# Mutations in an antibody Fv against a Streptomyces NIPSNAP family protein

The binder covered a largely helical surface of a NIPSNAP family protein from Streptomyces syringium, centred on a loop between helices and bordered by a strand. This surface mixed aromatic side chains with charges of both signs. All structures and binding outcomes described here were computed predictions, not measurements.

Target sequence: MITCVVEYTINPDRIEAFERFAERWMALVDTHGGEHHGYFLPSEGASDKALALFSFPSLAAYEEYRTLFGRHPDFVEADRIRDDSGCVLRYERTFMRPLLPRRR

Starting Fv: VH: QVQLQESGAELMKPGASVKLSCKTSGYTSTNYFMEWLKQRPGHGLEWVGEIFIKEGIIKYNEKFKGRATFTADTSSNMAYMQLSSLTTEDSAIYYCAREELRGGARIEYWGQGTSVTVSS VL: DIVMTQSPSSLSVSAGEKVTLSCKSSQSLRSFQAEKNYLAWYQQKPGQAPKLLIYGASNRYSGVPDRFTGSGSGTDFTLTISSVQAEDLAVYYCQNLRYVPLTFGAGTKLELK

Co-folded model of the target and the binder:
Amino acid sequence: MITCVVEYTINPDRIEAFERFAERWMALVDTHGGEHHGYFLPSEGASDKALALFSFPSLAAYEEYRTLFGRHPDFVEADRIRDDSGCVLRYERTFMRPLLPRRR
Amino acid sequence: QVQLQESGAELMKPGASVKLSCKTSGYTSTNYFMEWLKQRPGHGLEWVGEIFIKEGIIKYNEKFKGRATFTADTSSNMAYMQLSSLTTEDSAIYYCAREELRGGARIEYWGQGTSVTVSS
Amino acid sequence: DIVMTQSPSSLSVSAGEKVTLSCKSSQSLRSFQAEKNYLAWYQQKPGQAPKLLIYGASNRYSGVPDRFTGSGSGTDFTLTISSVQAEDLAVYYCQNLRYVPLTFGAGTKLELK
Repeated sequence: MITCVVEYTINPDRIEAFERFAERWMALVDTHGGEHHGYFLPSEGASDKALALFSFPSLAAYEEYRTLFGRHPDFVEADRIRDDSGCVLRYERTFMRPLLPRRR
Repeated sequence: QVQLQESGAELMKPGASVKLSCKTSGYTSTNYFMEWLKQRPGHGLEWVGEIFIKEGIIKYNEKFKGRATFTADTSSNMAYMQLSSLTTEDSAIYYCAREELRGGARIEYWGQGTSVTVSS
Repeated sequence: DIVMTQSPSSLSVSAGEKVTLSCKSSQSLRSFQAEKNYLAWYQQKPGQAPKLLIYGASNRYSGVPDRFTGSGSGTDFTLTISSVQAEDLAVYYCQNLRYVPLTFGAGTKLELK
């Protein structure tokens, strides 16, 4: 199990578009072999930072999932939300070993 | 090696329907697109549409929507295209082609083409 | 729909010459997230199915001779044949592989003098 941590620098003037983009990507991760842990949006402090966390069983599983980017129609539609609005200025990915709280 | 074998030439009347088949042999996975393409002499290549085999998601070129139908049977490694309400404009060579995703998206394997002739 | 514009429409050259084929898309074929260009080049000889030459704008497909080079990004792409040989006589197509409908250029016909 590995967790991808995505640190976004976003355009605060486009936060609503970022939310629509994030909702689409949470569903895409969950339906294509991953588990999304959520997006975390600006509240107090920096107005332009967001965080997303999702997990895959392995880096190999993540690499297979990445083959859909830029080609699979549902991923392309989510890209259009981001690209047309300019809501994401840059991002950075880090892969980490998860230590998550127990559920039940 | 992956190979695609298409069904044989078809001679059709206007208004009829034709069902073309494409068999994949060799090692395969379900994580691929099967593409359908039309080529008339002097008109280059025209995309009819595609099916993502793993999910069964289909996209049609609007020019063929309502007339083209894609199906697949993964147990037999068969893909099908049915084209209804044929006209002489549908006379062409139709290709099935397999798009692989691993290592970069590419339409790597092509069938030999099926000639469809719709008599005027 | 993405319009793929190829130039020239035909080209007559001598064996051994360098040729450059142009392909322009009406919209960027670059994916921000994948950091890839979704552009392919095909060779088609008479009576044959198209054969993949280049994918991802610049990746040479297995078995394709080194004289074929793809380059470009975004909306402007080039196929270069460094030393044309007799077996290179064909029609060359570029293709949008990013946005449905997947569209092809009209082709460039390469002939030997």

Binder residues carry the prefix VH or VL, and residues without one belong to the target. Numbering is sequential along each chain.

In the starting design, R71 of the target loop formed salt bridges with VH E35, VH E50 and VH E99, while VH F33, VH L101, VH A105 and VL L102 packed around it. VH F52 lay against L68 and H72. CDR-L1 covered W25, F69, R82 and Y91, and CDR-L3 reached G70, V76, D79 and R80. Each mutant was made from, and compared with, the best design so far, and its mutations were kept only if it ranked higher.

## VL A34W and VL R98F

Combining VL A34W with VL R98F caused a large predicted loss. VL A34 had rested on F69, while VL R98 had bonded to D79 and the G70 backbone. The mutant could not be placed reliably, so crowding by tryptophan and removal of the D79 salt bridge remained only possible causes.

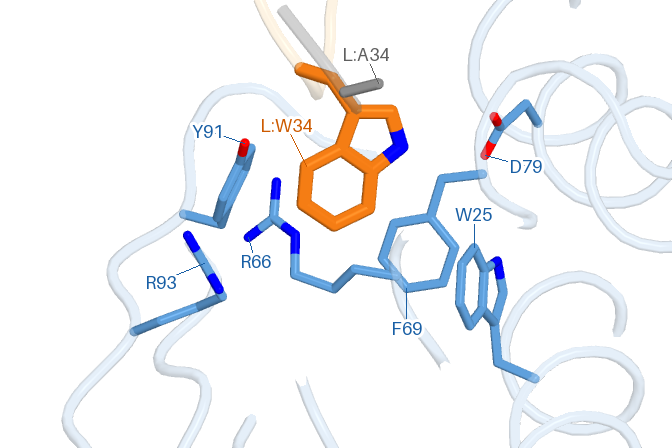
VL A34W is shown near W25, F69 and Y91, with the old side chain gray, the new one orange and target residues blue. Throughout, dashed lines are the polar contacts of just the one model drawn; the text counts only contacts that most of the models share.

## VL R98Y and VL Y99R

With VL R98Y and VL Y99R, predicted affinity decreased. The exchange removed the charge paired with D79 and the ring lying on V76 and R80. No dependable pose emerged, but the result suggested that an arginine one position along did not compensate.

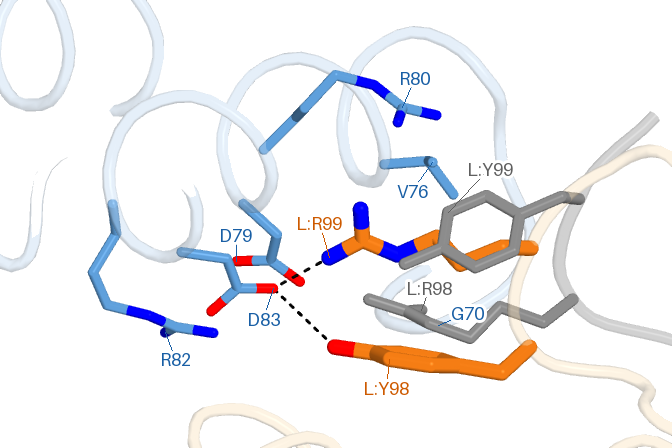
VL R98Y and VL Y99R appear with G70, V76, D79 and R80.

## VH R102S, VL Y99R and VL V100P

The mutant carrying VH R102S, VL Y99R and VL V100P ranked lower, and its placement was uncertain. VH R102 had only grazed E64 and T67, and VL V100 had lacked a stable contact. Replacing VL Y99 with a positive charge near R80 was a plausible cause, though it was not tested alone.

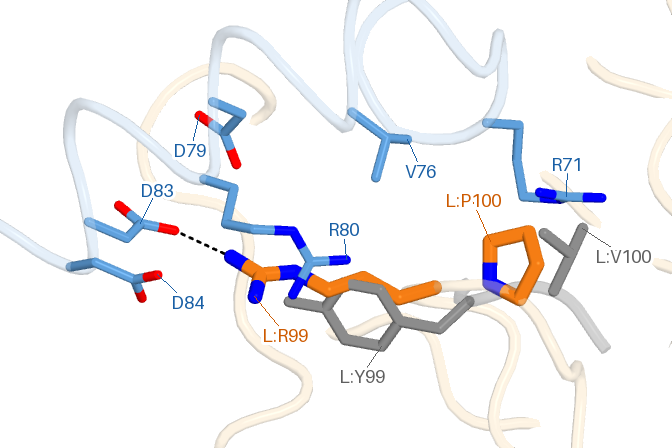
VL Y99R and VL V100P are drawn with R71, V76, D79 and R80.

## VH E35Y and VL Y99E

Predicted affinity decreased sharply with VH E35Y and VL Y99E. The first removed a carboxylate from R71, and the second took away the aromatic packing on V76 and R80. Either could have mattered, and there was no reliable complex to distinguish them.

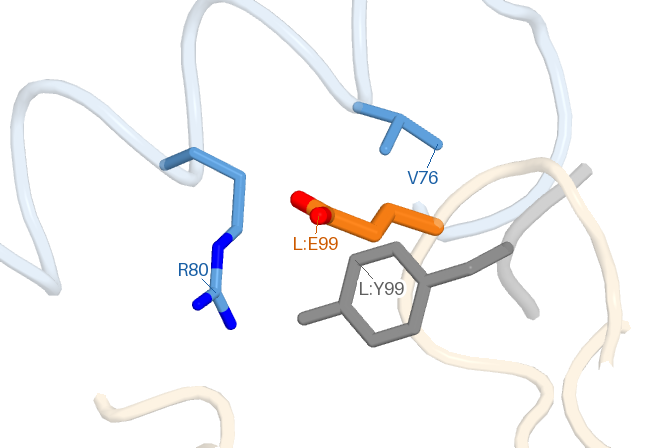
VL Y99E is shown beside V76 and R80.

## VH E50W and VH F52T

VH E50W together with VH F52T gave a predicted loss. Both new side chains settled on P73, giving up the VH E50 salt bridge to R71 and the VH F52 packing on L68 and H72. Hydrogen bonds to E64 and H32 also disappeared. New packing elsewhere, including VL Y38 on R71, apparently did not make up the difference.

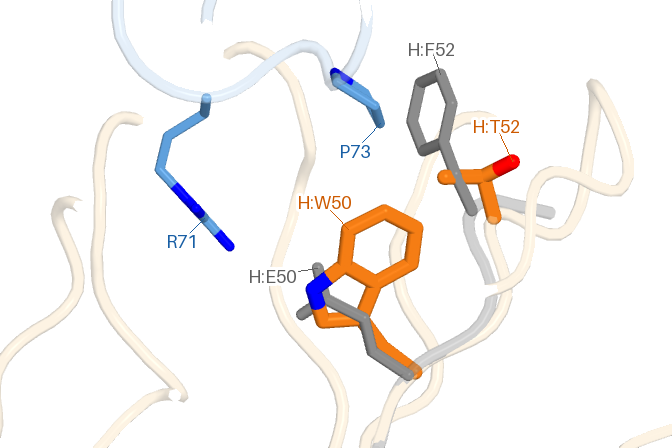
VH E50W and VH F52T appear with R71 and P73, the old binder overlaid on the new pose.

## VL S31P, VL A34S and VL L102R

The combination of VL S31P, VL A34S and VL L102R ranked far lower, with no well-defined pose. VL S31 had been marginal to the interface, whereas VL A34 had touched F69 and VL L102 had flanked R71. An arginine there may have repelled R71, although proline could also have distorted CDR-L1.

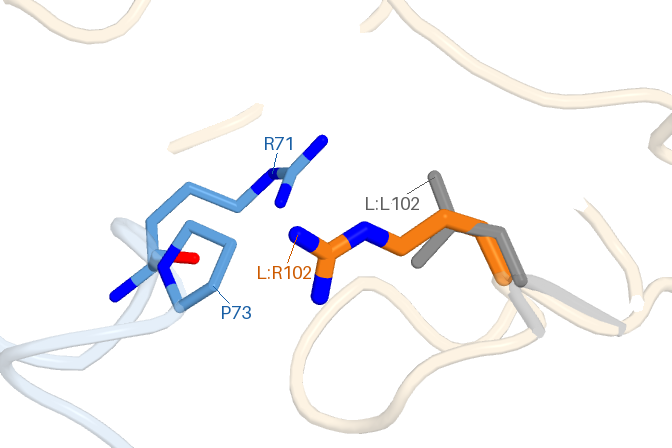
VL L102R is drawn with R71 and P73, the mutant overlaid on the earlier pose.

## VL K36E

VL K36E produced a predicted gain and was carried forward. Neither lysine nor glutamate contacted the target consistently. However, neighbouring VL E35 gained a salt bridge to R93, while VL F32 lost its packing on R82 and Y91. The effect seemed indirect: a more negative CDR-L1 may have suited this arginine-rich part of the target.

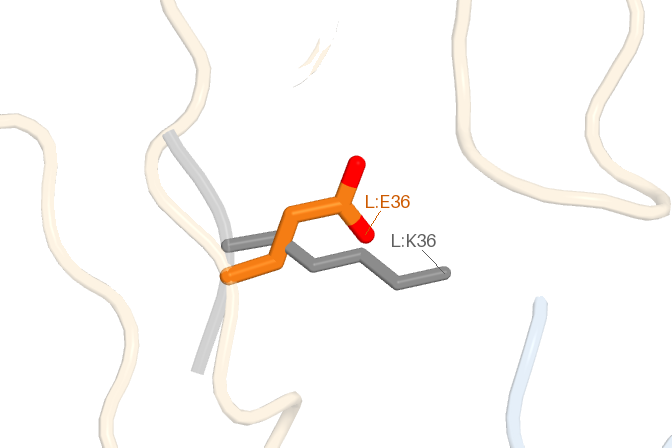
VL K36E is shown with no target residue close enough to draw.

## VH R102P, VL E36K and VL V100P

Introducing VH R102P, VL E36K and VL V100P decreased predicted affinity. VH P102 lay on T67 but could not replace the arginine's salt bridge to E64. VL P100 gained a backbone hydrogen bond to R80, and VL K36 again had no lasting contact. Undoing the favourable charge reversal probably contributed, as may the lost salt bridge.

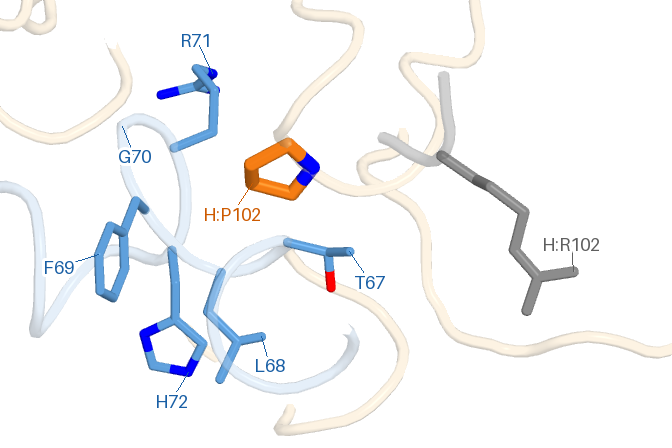
VH R102P appears with T67, L68 and R71, the old binder overlaid on the new pose.

## VH E50K, VL Q33L and VL E35M

A large predicted loss followed VH E50K, VL Q33L and VL E35M. VH E50 had paired with R71, VL Q33 had hydrogen-bonded to R82, and VL E35 had engaged Y91 and R93. The new contacts could not be established. Lysine facing R71 was probably unfavourable, and the nonpolar CDR-L1 side chains could not have supplied the former polar bonds.

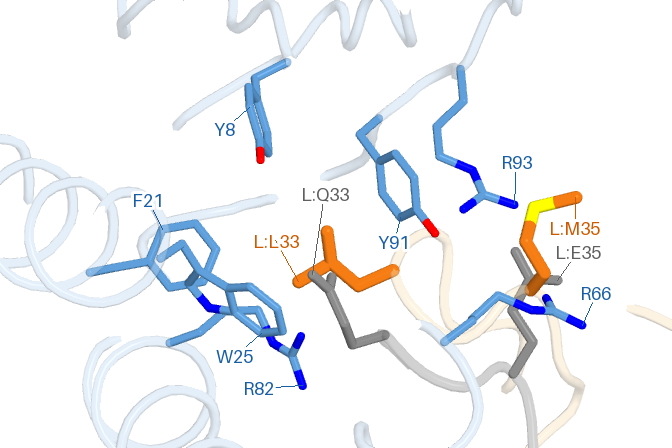
VL Q33L and VL E35M are shown with W25, R82, Y91 and R93.

## VL R98W

On its own, VL R98W greatly decreased predicted affinity. In the best design so far, VL R98 formed salt bridges with D79 and D83, which a neutral indole could not reproduce. The mutant had no trustworthy pose, suggesting that this arrangement of the interface depended on that charge pairing.

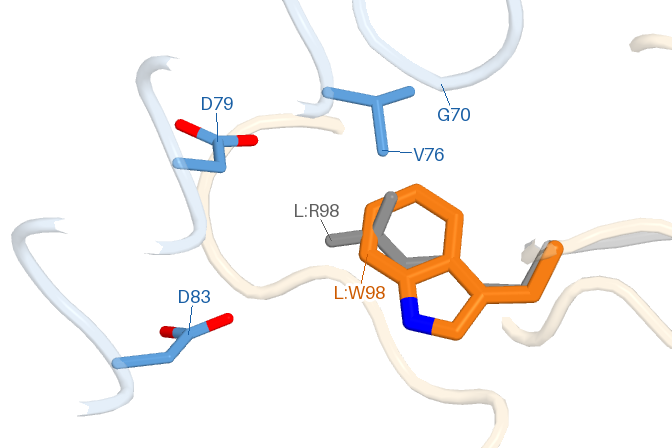
VL R98W is drawn with G70, V76, D79 and D83.

## VH F52L and VH I57L

The VH F52L and VH I57L mutant ranked lower. VH L57 preserved the packing on H72 and P73, but VH L52 only brushed H72, where phenylalanine had covered both L68 and H72. The smaller side chain probably filled this site less well. The salt bridge from VL E35 to R93 was also lost.

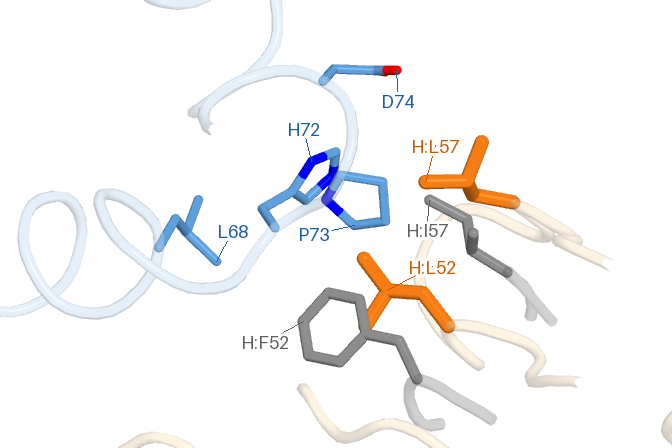
VH F52L and VH I57L appear with L68, H72 and P73.

## VL R98W and VL V100P

Pairing VL R98W with VL V100P gave a large predicted loss and left the pose unresolved. VL V100 had made only glancing contact with R71. Proline there did not rescue the tryptophan, and the missing salt bridges to D79 and D83 were again the likely cause.

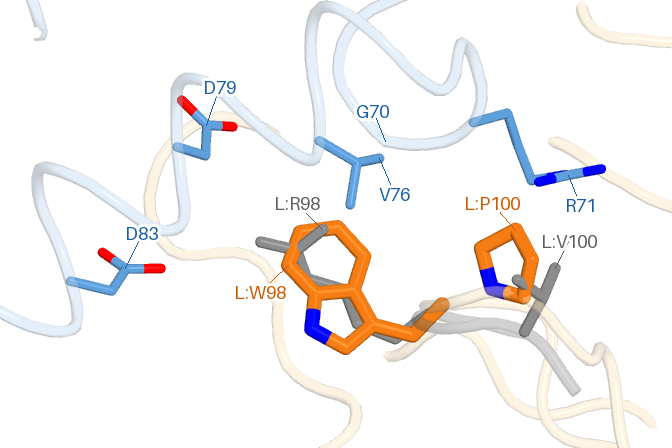
VL R98W and VL V100P are shown with R71, D79 and D83.

## VH L101R and VL V100P

Predicted affinity increased with VH L101R and VL V100P, and both were kept. VH L101 had simply leaned on R71. In a shifted pose, VH R101 retained that contact, hydrogen-bonded to the backbones of T67 and F69, and bonded through its own backbone to R66. These bonds may have outweighed the nearness of its charge to R71.

VL P100 now packed against R71 and VH K54 formed a salt bridge to E64, although VH F52 left H72. Since VL V100P had also appeared in lower-ranking mutants, its share of the gain was unclear, and neither mutation was tested alone.

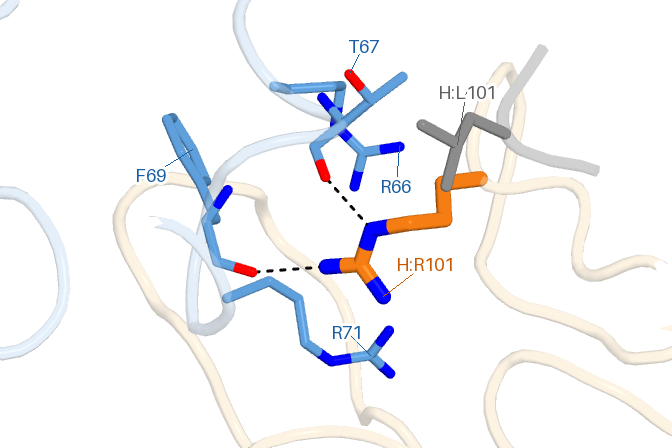
VH L101R appears with R66, T67, F69 and R71, the old binder overlaid on the new pose.

## VH F52L, VH R101D and VL Y99H

With VH F52L, VH R101D and VL Y99H, the design ranked far lower and could not be positioned with confidence. Aspartate was probably too short for the backbone bonds of VH R101, and it lacked side-chain donors. The other mutations may have disturbed VH F52 on L68 and VL Y99 on G70 and D79.

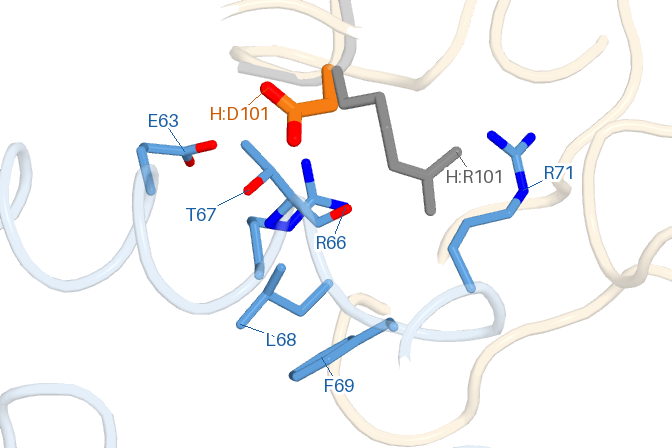
VH R101D is drawn with R66, T67, F69 and R71, the mutant overlaid on the earlier pose.

## VL E35Y and VL L102F

VL E35Y and VL L102F led to a steep decrease in predicted affinity. Tyrosine removed the charge paired with R93, and phenylalanine added bulk where VL L102 had fitted against R71. Without a reliable structure, both explanations remained tentative.

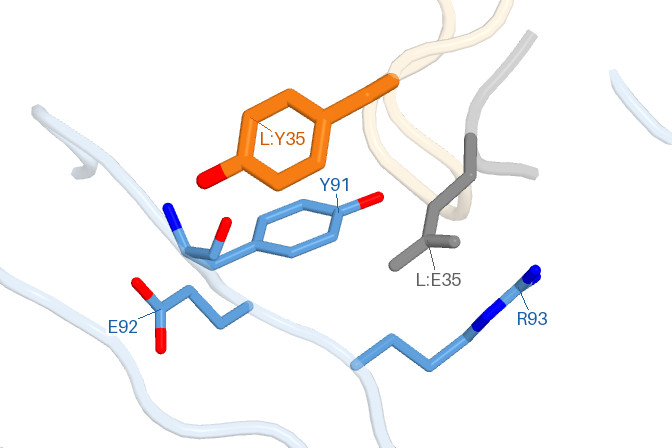
VL E35Y is shown with Y91, E92 and R93, the mutant overlaid on the earlier pose.

## VH G103D, VL R30Y and VL R98W

Together, VH G103D, VL R30Y and VL R98W ranked higher and were retained. VL W98 packed against F69 and G70 and made a backbone hydrogen bond to R71. VH D103 lost the glycine's backbone bond to E63 and only skimmed R66, VL Y30 had no persistent contact, and VH R101 lost its bond to R66.

Unlike in the earlier VL R98W mutants, the arginine being replaced no longer paired with D79 and D83, and instead lay near the like charge of R82. Tryptophan may therefore have relieved repulsion while adding packing, although the accompanying mutations could also have contributed.

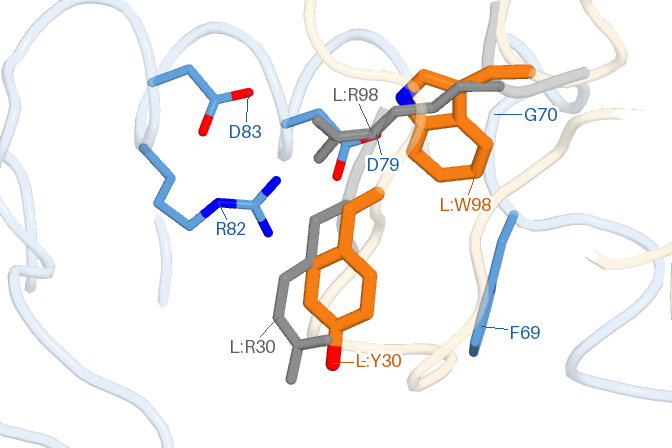
VL R98W and VL R30Y appear with F69, G70, D79 and R82.

## VL F32R

VL F32R resulted in a predicted loss. Phenylalanine had lain against R82 and Y91. Arginine kept the Y91 contact and hydrogen-bonded to the L89 backbone, but no longer packed on R82. Despite further hydrogen bonds gained elsewhere, a neutral ring seemed better suited beside that positive residue.

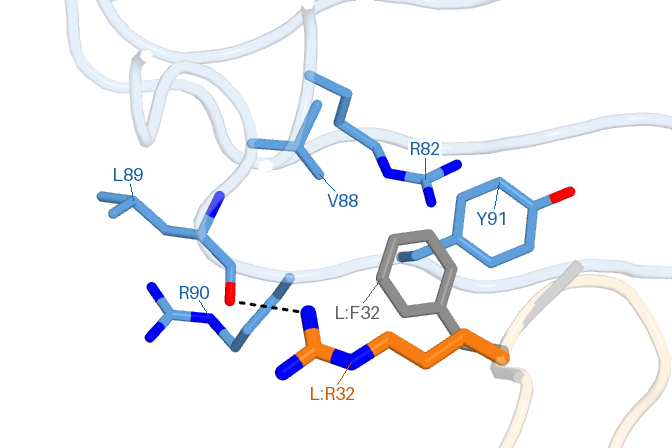
VL F32R is drawn with R82, L89 and Y91.

## VH F33I and VL E36S

Predicted affinity decreased markedly with VH F33I and VL E36S. VH I33 scarcely reached R71, against which the phenyl ring had packed, and VL S36 made a hydrogen bond to R66 where VL E36 had by now formed a salt bridge. Losing a possible cation–π interaction, the charge pair, or both could explain the result.

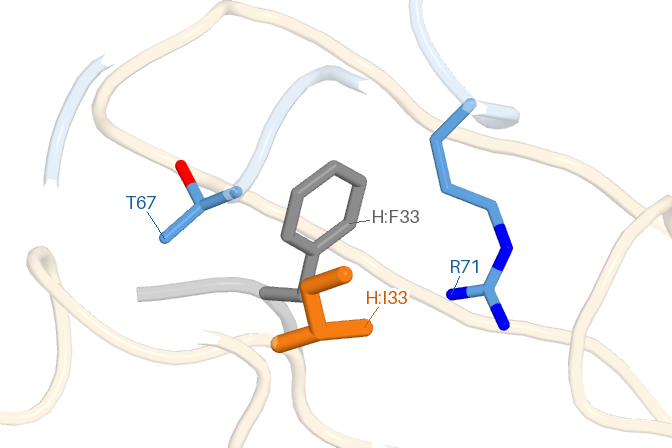
VH F33I is shown with T67 and R71.

## The final design and what the predictions favoured

The best design overall carried VH L101R, VH G103D, VL R30Y, VL K36E, VL R98W and VL V100P. It ranked far higher than the starting Fv, and its interface was predicted with confidence.

Final Fv: VH: QVQLQESGAELMKPGASVKLSCKTSGYTSTNYFMEWLKQRPGHGLEWVGEIFIKEGIIKYNEKFKGRATFTADTSSNMAYMQLSSLTTEDSAIYYCAREERRDGARIEYWGQGTSVTVSS VL: DIVMTQSPSSLSVSAGEKVTLSCKSSQSLYSFQAEENYLAWYQQKPGQAPKLLIYGASNRYSGVPDRFTGSGSGTDFTLTISSVQAEDLAVYYCQNLWYPPLTFGAGTKLELK

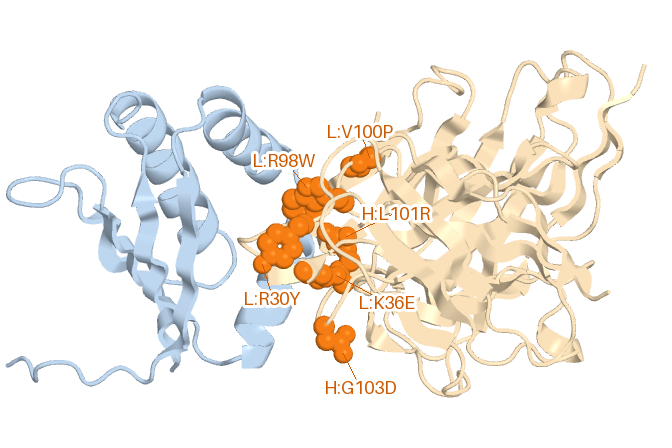
The whole final complex is shown with the target pale blue, the binder pale orange and side chains that differ from the start as orange spheres.

The predictions favoured enclosing R71 with carboxylates at VH E35, VH E50 and VH E99, an aromatic ring at VH F33, and compact nonpolar side chains at VL P100 and VL L102. Next to this pocket, they favoured a long hydrogen-bond donor at VH R101 for the T67 and F69 backbones, and a ring at VH F52 over L68.

Further out, the preferred design matched charges, with VH K54 and VH R102 facing E64, VL E35 facing R93, and VL E36 facing R66. Aromatic residues covered R82 and Y91 (VL F32) and G70, V76 and D79 (VL Y99). The choice at VL position 98 appeared to depend on the pose: arginine while it reached D79 and D83, and tryptophan against F69 and G70 once it did not.

Changes to avoid, inferred mostly from combined mutations, were removing acids or adding bulky rings within the R71 pocket, shrinking the aromatic contacts, and making CDR-L1 more positive.